The starting design was a 78-residue helical minibinder set against a LuxR C-terminal-related transcriptional regulator from Salmonella enterica.

Target sequence, possibly one domain of the protein: MVKKTDEYKMLSFECLHFEFNTDCGLSESELCVVQLLLKGYTQKQIAAMRLRSVKTISAQKINAFIKLGVRSDITLLSVLLLKNMVKISVCP

Starting binder sequence: PLSPEKREQLAIAIAALGLRQFLRRLSRRDAEEFRRAVRELIEQGEIDEENPEDTAEKLIRQGGKILREILRRRRRRR

The two are predicted to dock like this:
Amino acid sequence: MVKKTDEYKMLSFECLHFEFNTDCGLSESELCVVQLLLKGYTQKQIAAMRLRSVKTISAQKINAFIKLGVRSDITLLSVLLLKNMVKISVCP
Amino acid sequence: PLSPEKREQLAIAIAALGLRQFLRRLSRRDAEEFRRAVRELIEQGEIDEENPEDTAEKLIRQGGKILREILRRRRRRR
């Protein structure tokens, strides 16, 4: 029954664990924004969660993407995996 | 060549992204079909570790194509 939630009913990022390489070059704020983006939150949701303007979150995202060499939100997780900057585990 | 662990992690990422874009409207059977097809895509696919962005874009596009086909077949059955 637990695998049911990972495969088709709970295929949101809620059951995924992301472990970042600690030497990824991001500031604490930039890393937090990236982690929330990987979990599927919108920039508006992230701004609300971090008590910042959407403009601030957008700037932090842009700076992070430049540092990581990532071109888009859609490729973010896949590129990080291919660059060995993150590891995924599925919650037991 | 990617390790089996990395291939599985990439399969998870591609599958989750596809379902997020289409609001997870698949039945249990269709979701299993999608996940299986994405795994095969990654196992059979040419992974260029020196061009990660291009590789990611290709895999995401191909995963989206698989998902759209599954959704198209579902509409025809109705």

All structures and effects on binding described here were computed, not measured in a laboratory. Target residues are always marked as such, and all others belong to the binder.

Helix 1 laid Leu10, Ile12, Ala13 and Ala16 against target Ser78, Leu16, Leu77 and Phe13, respectively, while Gln9 hydrogen-bonded to the backbone of target Ile88. Helix 2 touched target Tyr8. Helix 3 covered target Ile74, Thr75, Val79 and Leu82, and its Glu53 and Asp54 formed salt bridges with target Arg71. Each trial was made from, and compared with, the best design so far, called the parent.

Trial 1 put lysine in place of Glu32, which had no stable target contact, and proline in place of Glu57, which grazed target Thr75. The variant ranked far worse and could not be placed reliably on the target. Proline lacks the amide hydrogen a helix needs and may have distorted helix 3, although the edits were not separated.

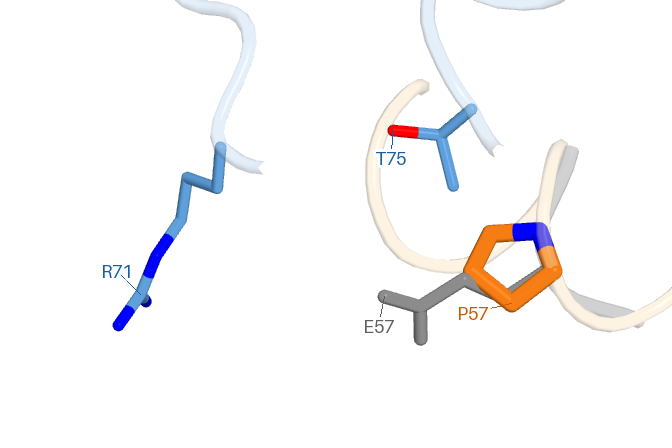
Proline in place of Glu57 near target Arg71 and Thr75, with the old side chain gray, the new one orange and target residues blue. Throughout, dashed lines are the polar contacts of just the one model drawn; the text goes by what most predictions agree on, which may be fewer bonds.

Trial 2 put leucine in place of Arg7, a helix 1 residue with no lasting target contact. Predicted binding was reduced, and the binder's position became uncertain. The contacts did not explain this result.

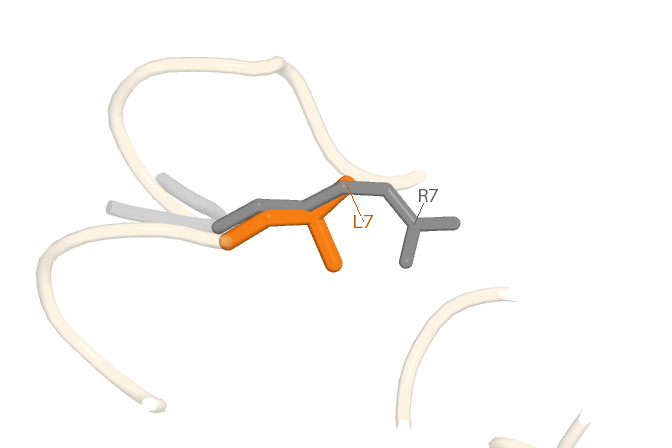
Leucine in place of Arg7, with no target residue near enough to draw.

Trial 3 tested histidine in place of Ile60, which rested on target Ile74 and Thr75 from helix 3. This was a better predicted binder and became the parent. His60 kept both contacts and added hydrogen bonds to target Ser78 and the backbone of target Ile74, while Glu57 settled against target Thr75. The ring probably suited this site because it could both cover surface and pair with polar groups, which an isoleucine side chain cannot do.

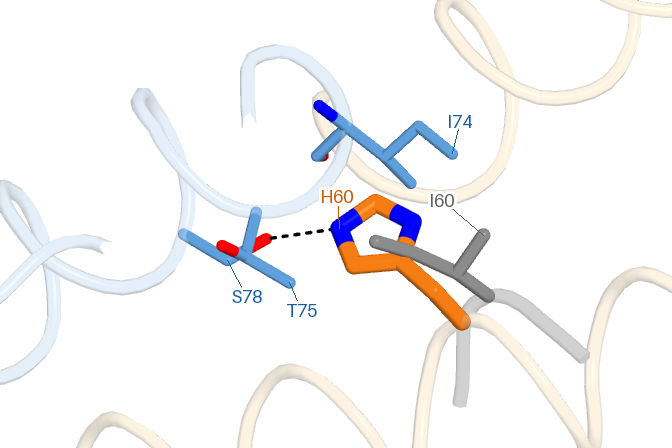
Histidine in place of Ile60 beside target Ile74, Thr75 and Ser78.

Trial 4 changed two loop residues, with phenylalanine in place of Leu2, which lay on target Leu82, and glutamine in place of Ser27, which brushed target Tyr8. The pair was expected to reduce affinity. Phe2 still met target Leu82, but Gln27 had no regular partner. Lys6 also lost its hold on target Leu81, and Leu17 left target Ile74, suggesting that helix 1 sat less well.

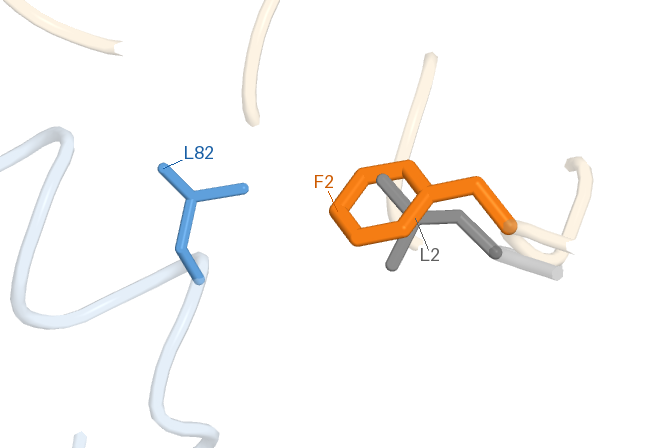
Phenylalanine in place of Leu2 beside target Leu82.

Trial 5 combined methionine in place of Ile12, which touched target Leu16, with valine in place of Arg25, a loop residue without a target partner. Predicted binding was essentially unchanged, and the parent stayed. Met12 only skimmed target Leu11 and Ile88, so the exact fit of this nonpolar side chain seemed to matter little.

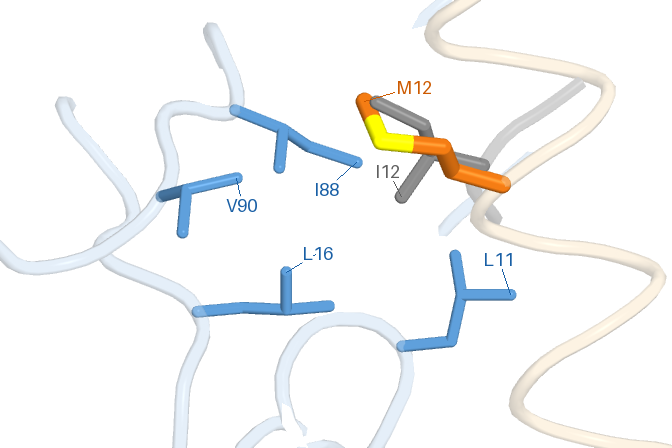
Methionine in place of Ile12 among target Leu11, Leu16, Ile88 and Val90.

Trial 6 put valine in place of Leu17, which contacted target Phe13 and Ile74, and leucine in place of Arg35, which lay against target Leu11. Predicted binding was improved, and both edits were carried forward. Val17 retained both partners, whereas Leu35 hardly reached target Leu11. Elsewhere, Ile12 gained target Met10, and Ala15 and Ala16 gained target Leu11. The shorter side chains may have let helix 1 settle closer, but neither edit could be credited alone.

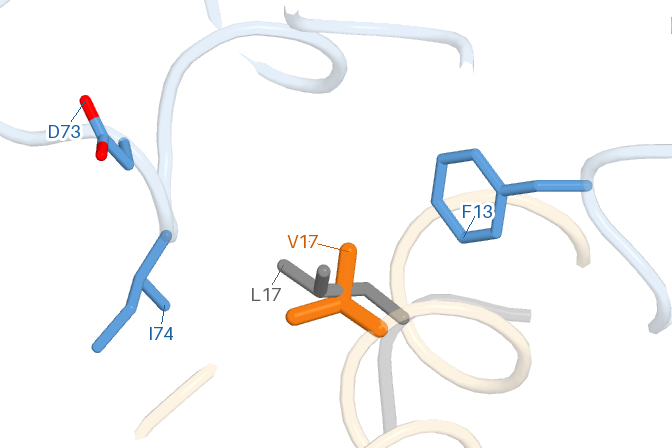
Valine in place of Leu17 near target Phe13, Asp73 and Ile74.

Trial 7 tested aspartate in place of Glu53, which touched target Gly69 and Val79 and formed a salt bridge with target Arg71. It ranked about level with the parent and was not kept. Asp53 contacted only target Arg71, preserving the bridge, and an unfavorable approach of Glu32 to target Glu7 disappeared. Either glutamate's extra reach was worth little, or the changes offset each other.

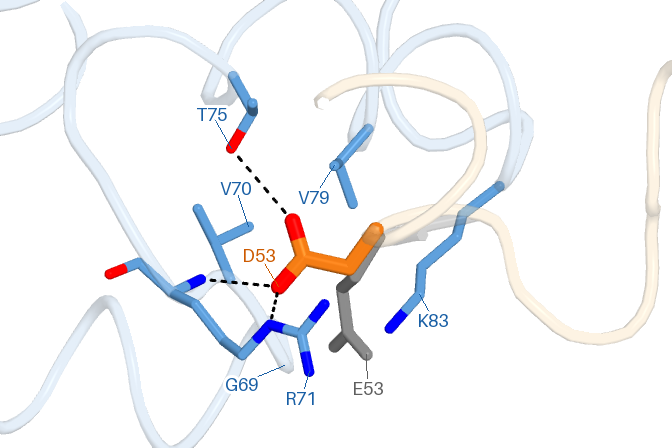
Aspartate in place of Glu53, with target residues including Gly69, Arg71 and Val79.

Trial 8 put glutamate in place of Ile12, which now rested on target Met10 and Leu16. The result was a far poorer predicted binder. Glu12 retained only target Met10, and Ala15 and Ala16 both lost target Leu11. Since methionine had been tolerated here, the likely problem was charge: a carboxylate gives up favorable interactions with water when it lies against nonpolar side chains.

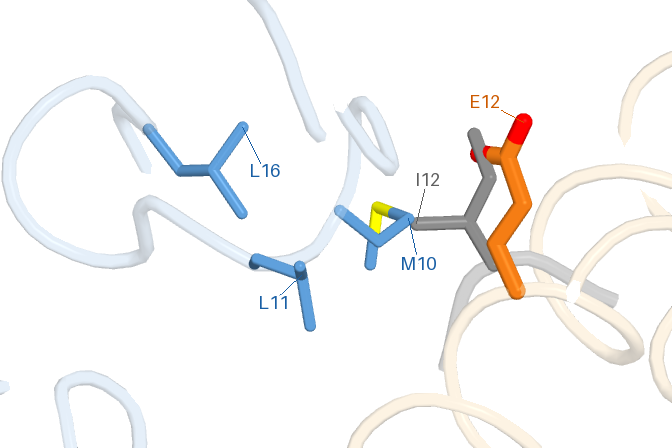
Glutamate in place of Ile12 beside target Met10, Leu11 and Leu16.

Trial 9 introduced asparagine in place of Glu8, tyrosine in place of Ala16, methionine in place of Leu23 and aspartate in place of Glu53. In the parent, Glu8 grazed target Met10, Ala16 touched target Leu11 and Phe13, Leu23 had no stable partner, and Glu53 met target Gly69, Arg71 and Val79. Predicted binding stayed about the same, and none was adopted. Tyr16 reached target Phe13, Leu16, Phe18 and Leu77 and hydrogen-bonded to the backbone of target Leu38. Asp53 kept the salt bridge, Asn8 and Met23 had no lasting contacts, and Ala15 lost target Leu11. There was apparently room for a ring at position 16, though any benefit may have been canceled elsewhere.

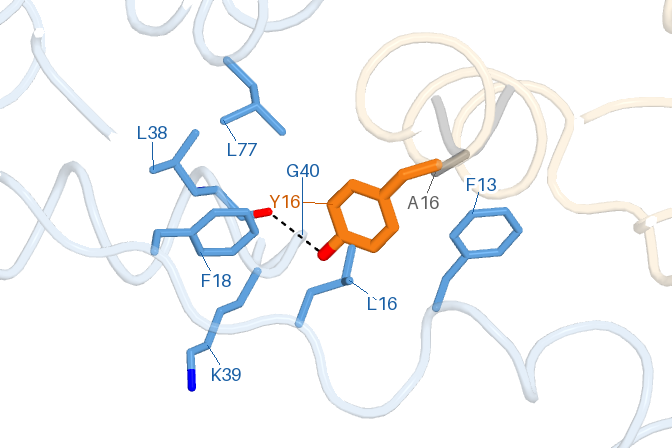
Tyrosine in place of Ala16, with target residues including Phe13, Leu16, Phe18, Leu38 and Leu77.

Trial 10 put alanine in place of Lys6, which hydrogen-bonded to target Asn84 and the backbone of target Leu81, and serine in place of Glu50, which had no regular partner. The variant ranked about the same, leaving the parent in place. Neither new residue engaged the target. The lysine's bonds probably contributed little, as is common where water competes for the same groups.

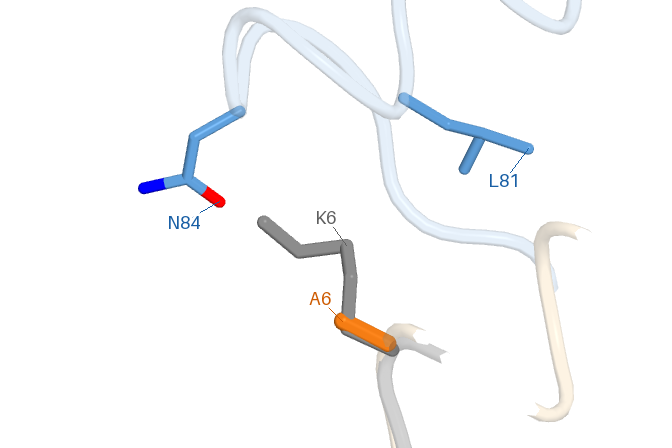
Alanine in place of Lys6 near target Leu81 and Asn84.

Trial 11 introduced aspartate in place of Ala15, glutamate in place of Ala16, isoleucine in place of Val17 and alanine in place of Ile47. The three helix 1 residues had together covered target Leu11, Phe13 and Ile74, while Ile47 brushed target Leu82. These edits were expected to reduce affinity greatly. No dependable bound arrangement emerged. Adjacent acids facing a hydrophobic patch were a plausible cause, echoing trial 8, but no edit was isolated.

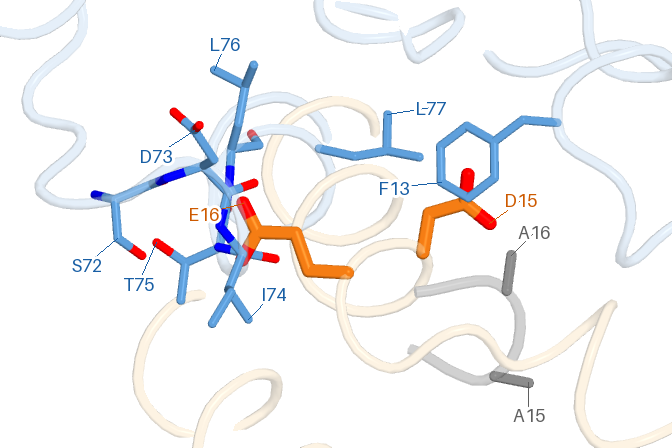
Aspartate in place of Ala15 and glutamate in place of Ala16, overlaid on the parent's pose, with target residues including Phe13, Ile74 and Leu77.

Trial 12 put phenylalanine in place of Ala13, which sat on target Leu77, and isoleucine in place of Ala15, which sat on target Leu11. Predicted binding was sharply reduced, and the complex could not be modelled with confidence. Both replacements were nonpolar, so crowding at one or both positions was the likeliest explanation.

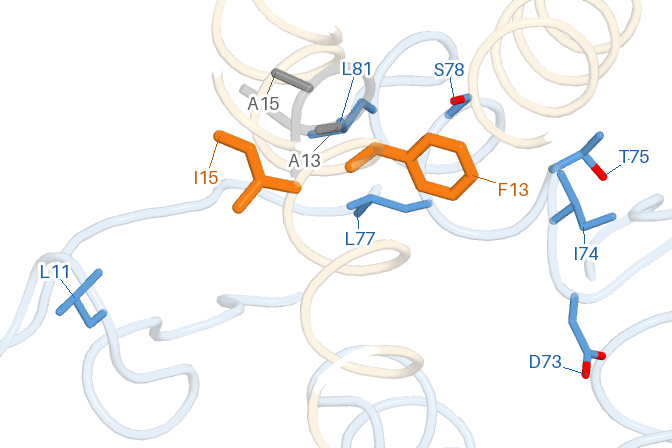
Phenylalanine in place of Ala13 and isoleucine in place of Ala15, with target residues including Leu11, Leu77 and Leu81.

Trial 13 introduced glycine in place of Ala13, arginine in place of Ala31, leucine in place of Glu49 and glutamine in place of Glu53. Ala13 had touched target Leu77, Ala31 had grazed target Leu11, Glu49 had lacked a stable partner, and Glu53 had paired with target Arg71. The variant ranked better and became the parent.

Leu49 now lay against target Leu82. Gln53 gave up the salt bridge but contacted target Val70, Arg71, Thr75 and Val79, hydrogen-bonding to target Thr75 and the backbone of target Arg71. Gly13 made only glancing contact with target Leu77 and Ile88, as did Arg31 with target Tyr8 and Leu11. Gln9 traded target Leu81 for target Lys87, while Ala15 and Glu57 stopped resting on target Leu11 and Thr75. Added hydrophobic cover at position 49 and a closer fit at 53 may have helped, but the individual contributions remained unknown.

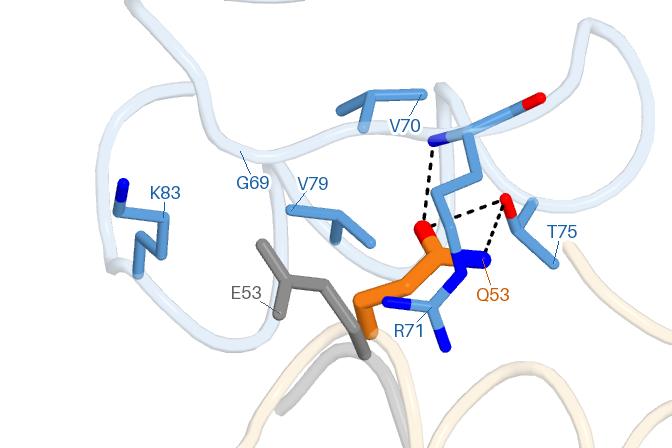
Glutamine in place of Glu53, with target residues including Val70, Arg71, Thr75 and Val79.

Trial 14 put phenylalanine in place of Leu10, which nestled among target Ser78, Leu81 and Leu82, and glutamine in place of Arg28, which lay on target Tyr8. This was a poorer predicted binder. Phe10 kept target Ser78 and Leu82 but lost target Leu81, Gln28 had no lasting contact, and Ile12 left target Leu16. An ill-fitting ring, the uncovered target tyrosine, or both could have been responsible.

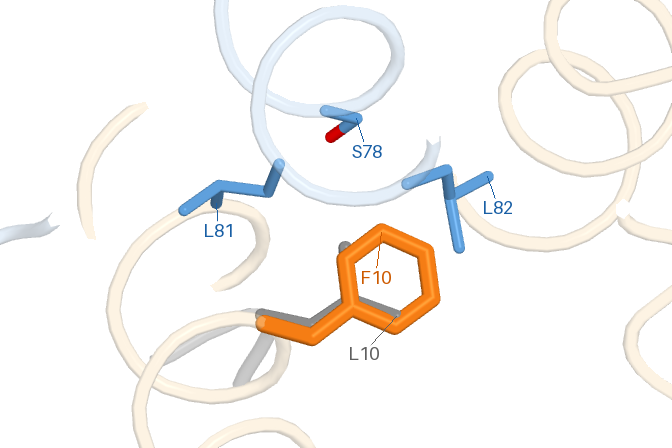
Phenylalanine in place of Leu10 beside target Ser78, Leu81 and Leu82.

Trial 15 tested arginine in place of Glu32, which had no consistent target contact. Predicted binding was about unchanged, so the edit was not kept. Arg32 formed a salt bridge with target Glu7, perhaps too exposed to water to add much. Tolerance of a positive charge here also suggested that proline was the trouble in trial 1, although that parent differed.

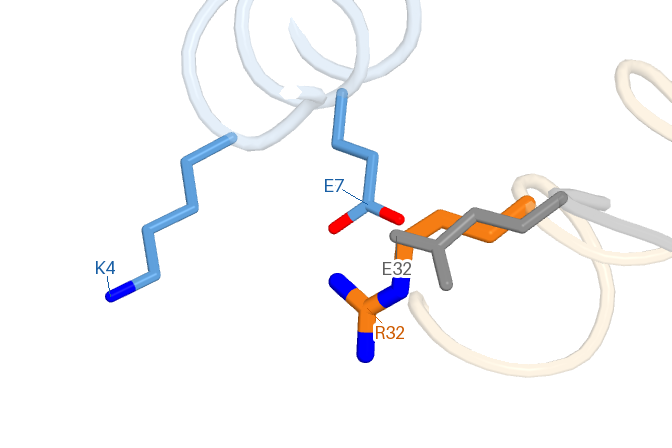
Arginine in place of Glu32 near target Lys4 and Glu7.

Trial 16 put serine in place of Gln21 and glutamine in place of Arg78, both loop residues without stable target contacts. The variant ranked about even with the parent and was not adopted. Neither replacement engaged the target, which probably explained the result, though Ile12 lost target Met10.

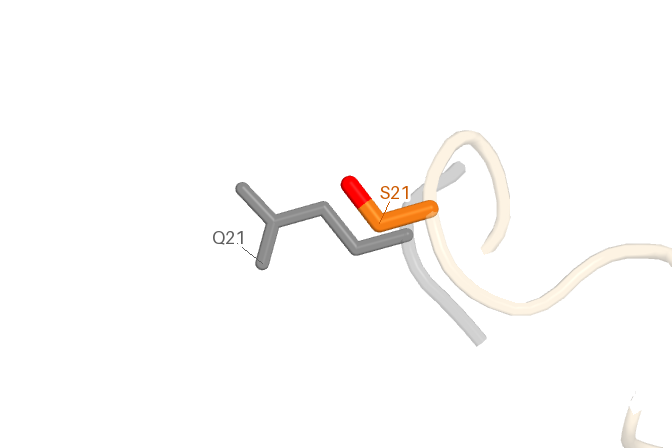
Serine in place of Gln21, with no target residue near enough to draw.

The best design overall came from trial 13 and carried Gly13, Val17, Arg31, Leu35, Leu49, Gln53 and His60. It ranked far better than the starting design, and its interface was predicted with confidence.

Final binder sequence: PLSPEKREQLAIGIAAVGLRQFLRRLSRRDREEFLRAVRELIEQGEIDLENPQDTAEKLHRQGGKILREILRRRRRRR

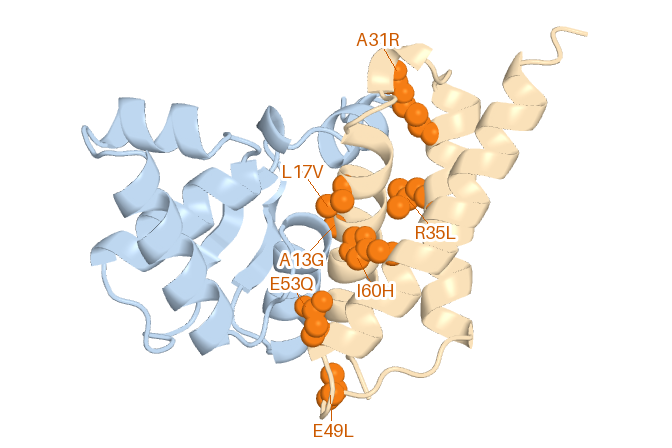
The whole final complex, with the target pale blue, the binder pale orange and side chains that differ from the start as orange spheres.

On helix 1, the predictions favored a nonpolar face of modest bulk: leucine at 10 against target Leu81 and Leu82, a hydrophobic residue at 12 near target Met10 and Leu16, small residues at 13 and 15, and valine at 17 against target Ile74. Position 16 accommodated alanine or tyrosine over target Phe13. Gln9 kept its bond to the backbone of target Ile88, and Arg28 on helix 2 covered target Tyr8.

On and near helix 3, the clearest preference was histidine at 60, combining close contact with hydrogen bonds at target Ile74 and Ser78. Leucine at 49 and glutamine at 53 were, like valine at 17, favored only in combination with other edits, and Asp54 and Glu57 supplied acids for target Arg71. Exposed polar contacts at 6 and 32 appeared to matter little. The predictions disfavored an acid at 12 and leucine at 7 and, less certainly because edits were grouped, acids at 15 and 16, added bulk at 10, 13 and 15, and proline within helix 3.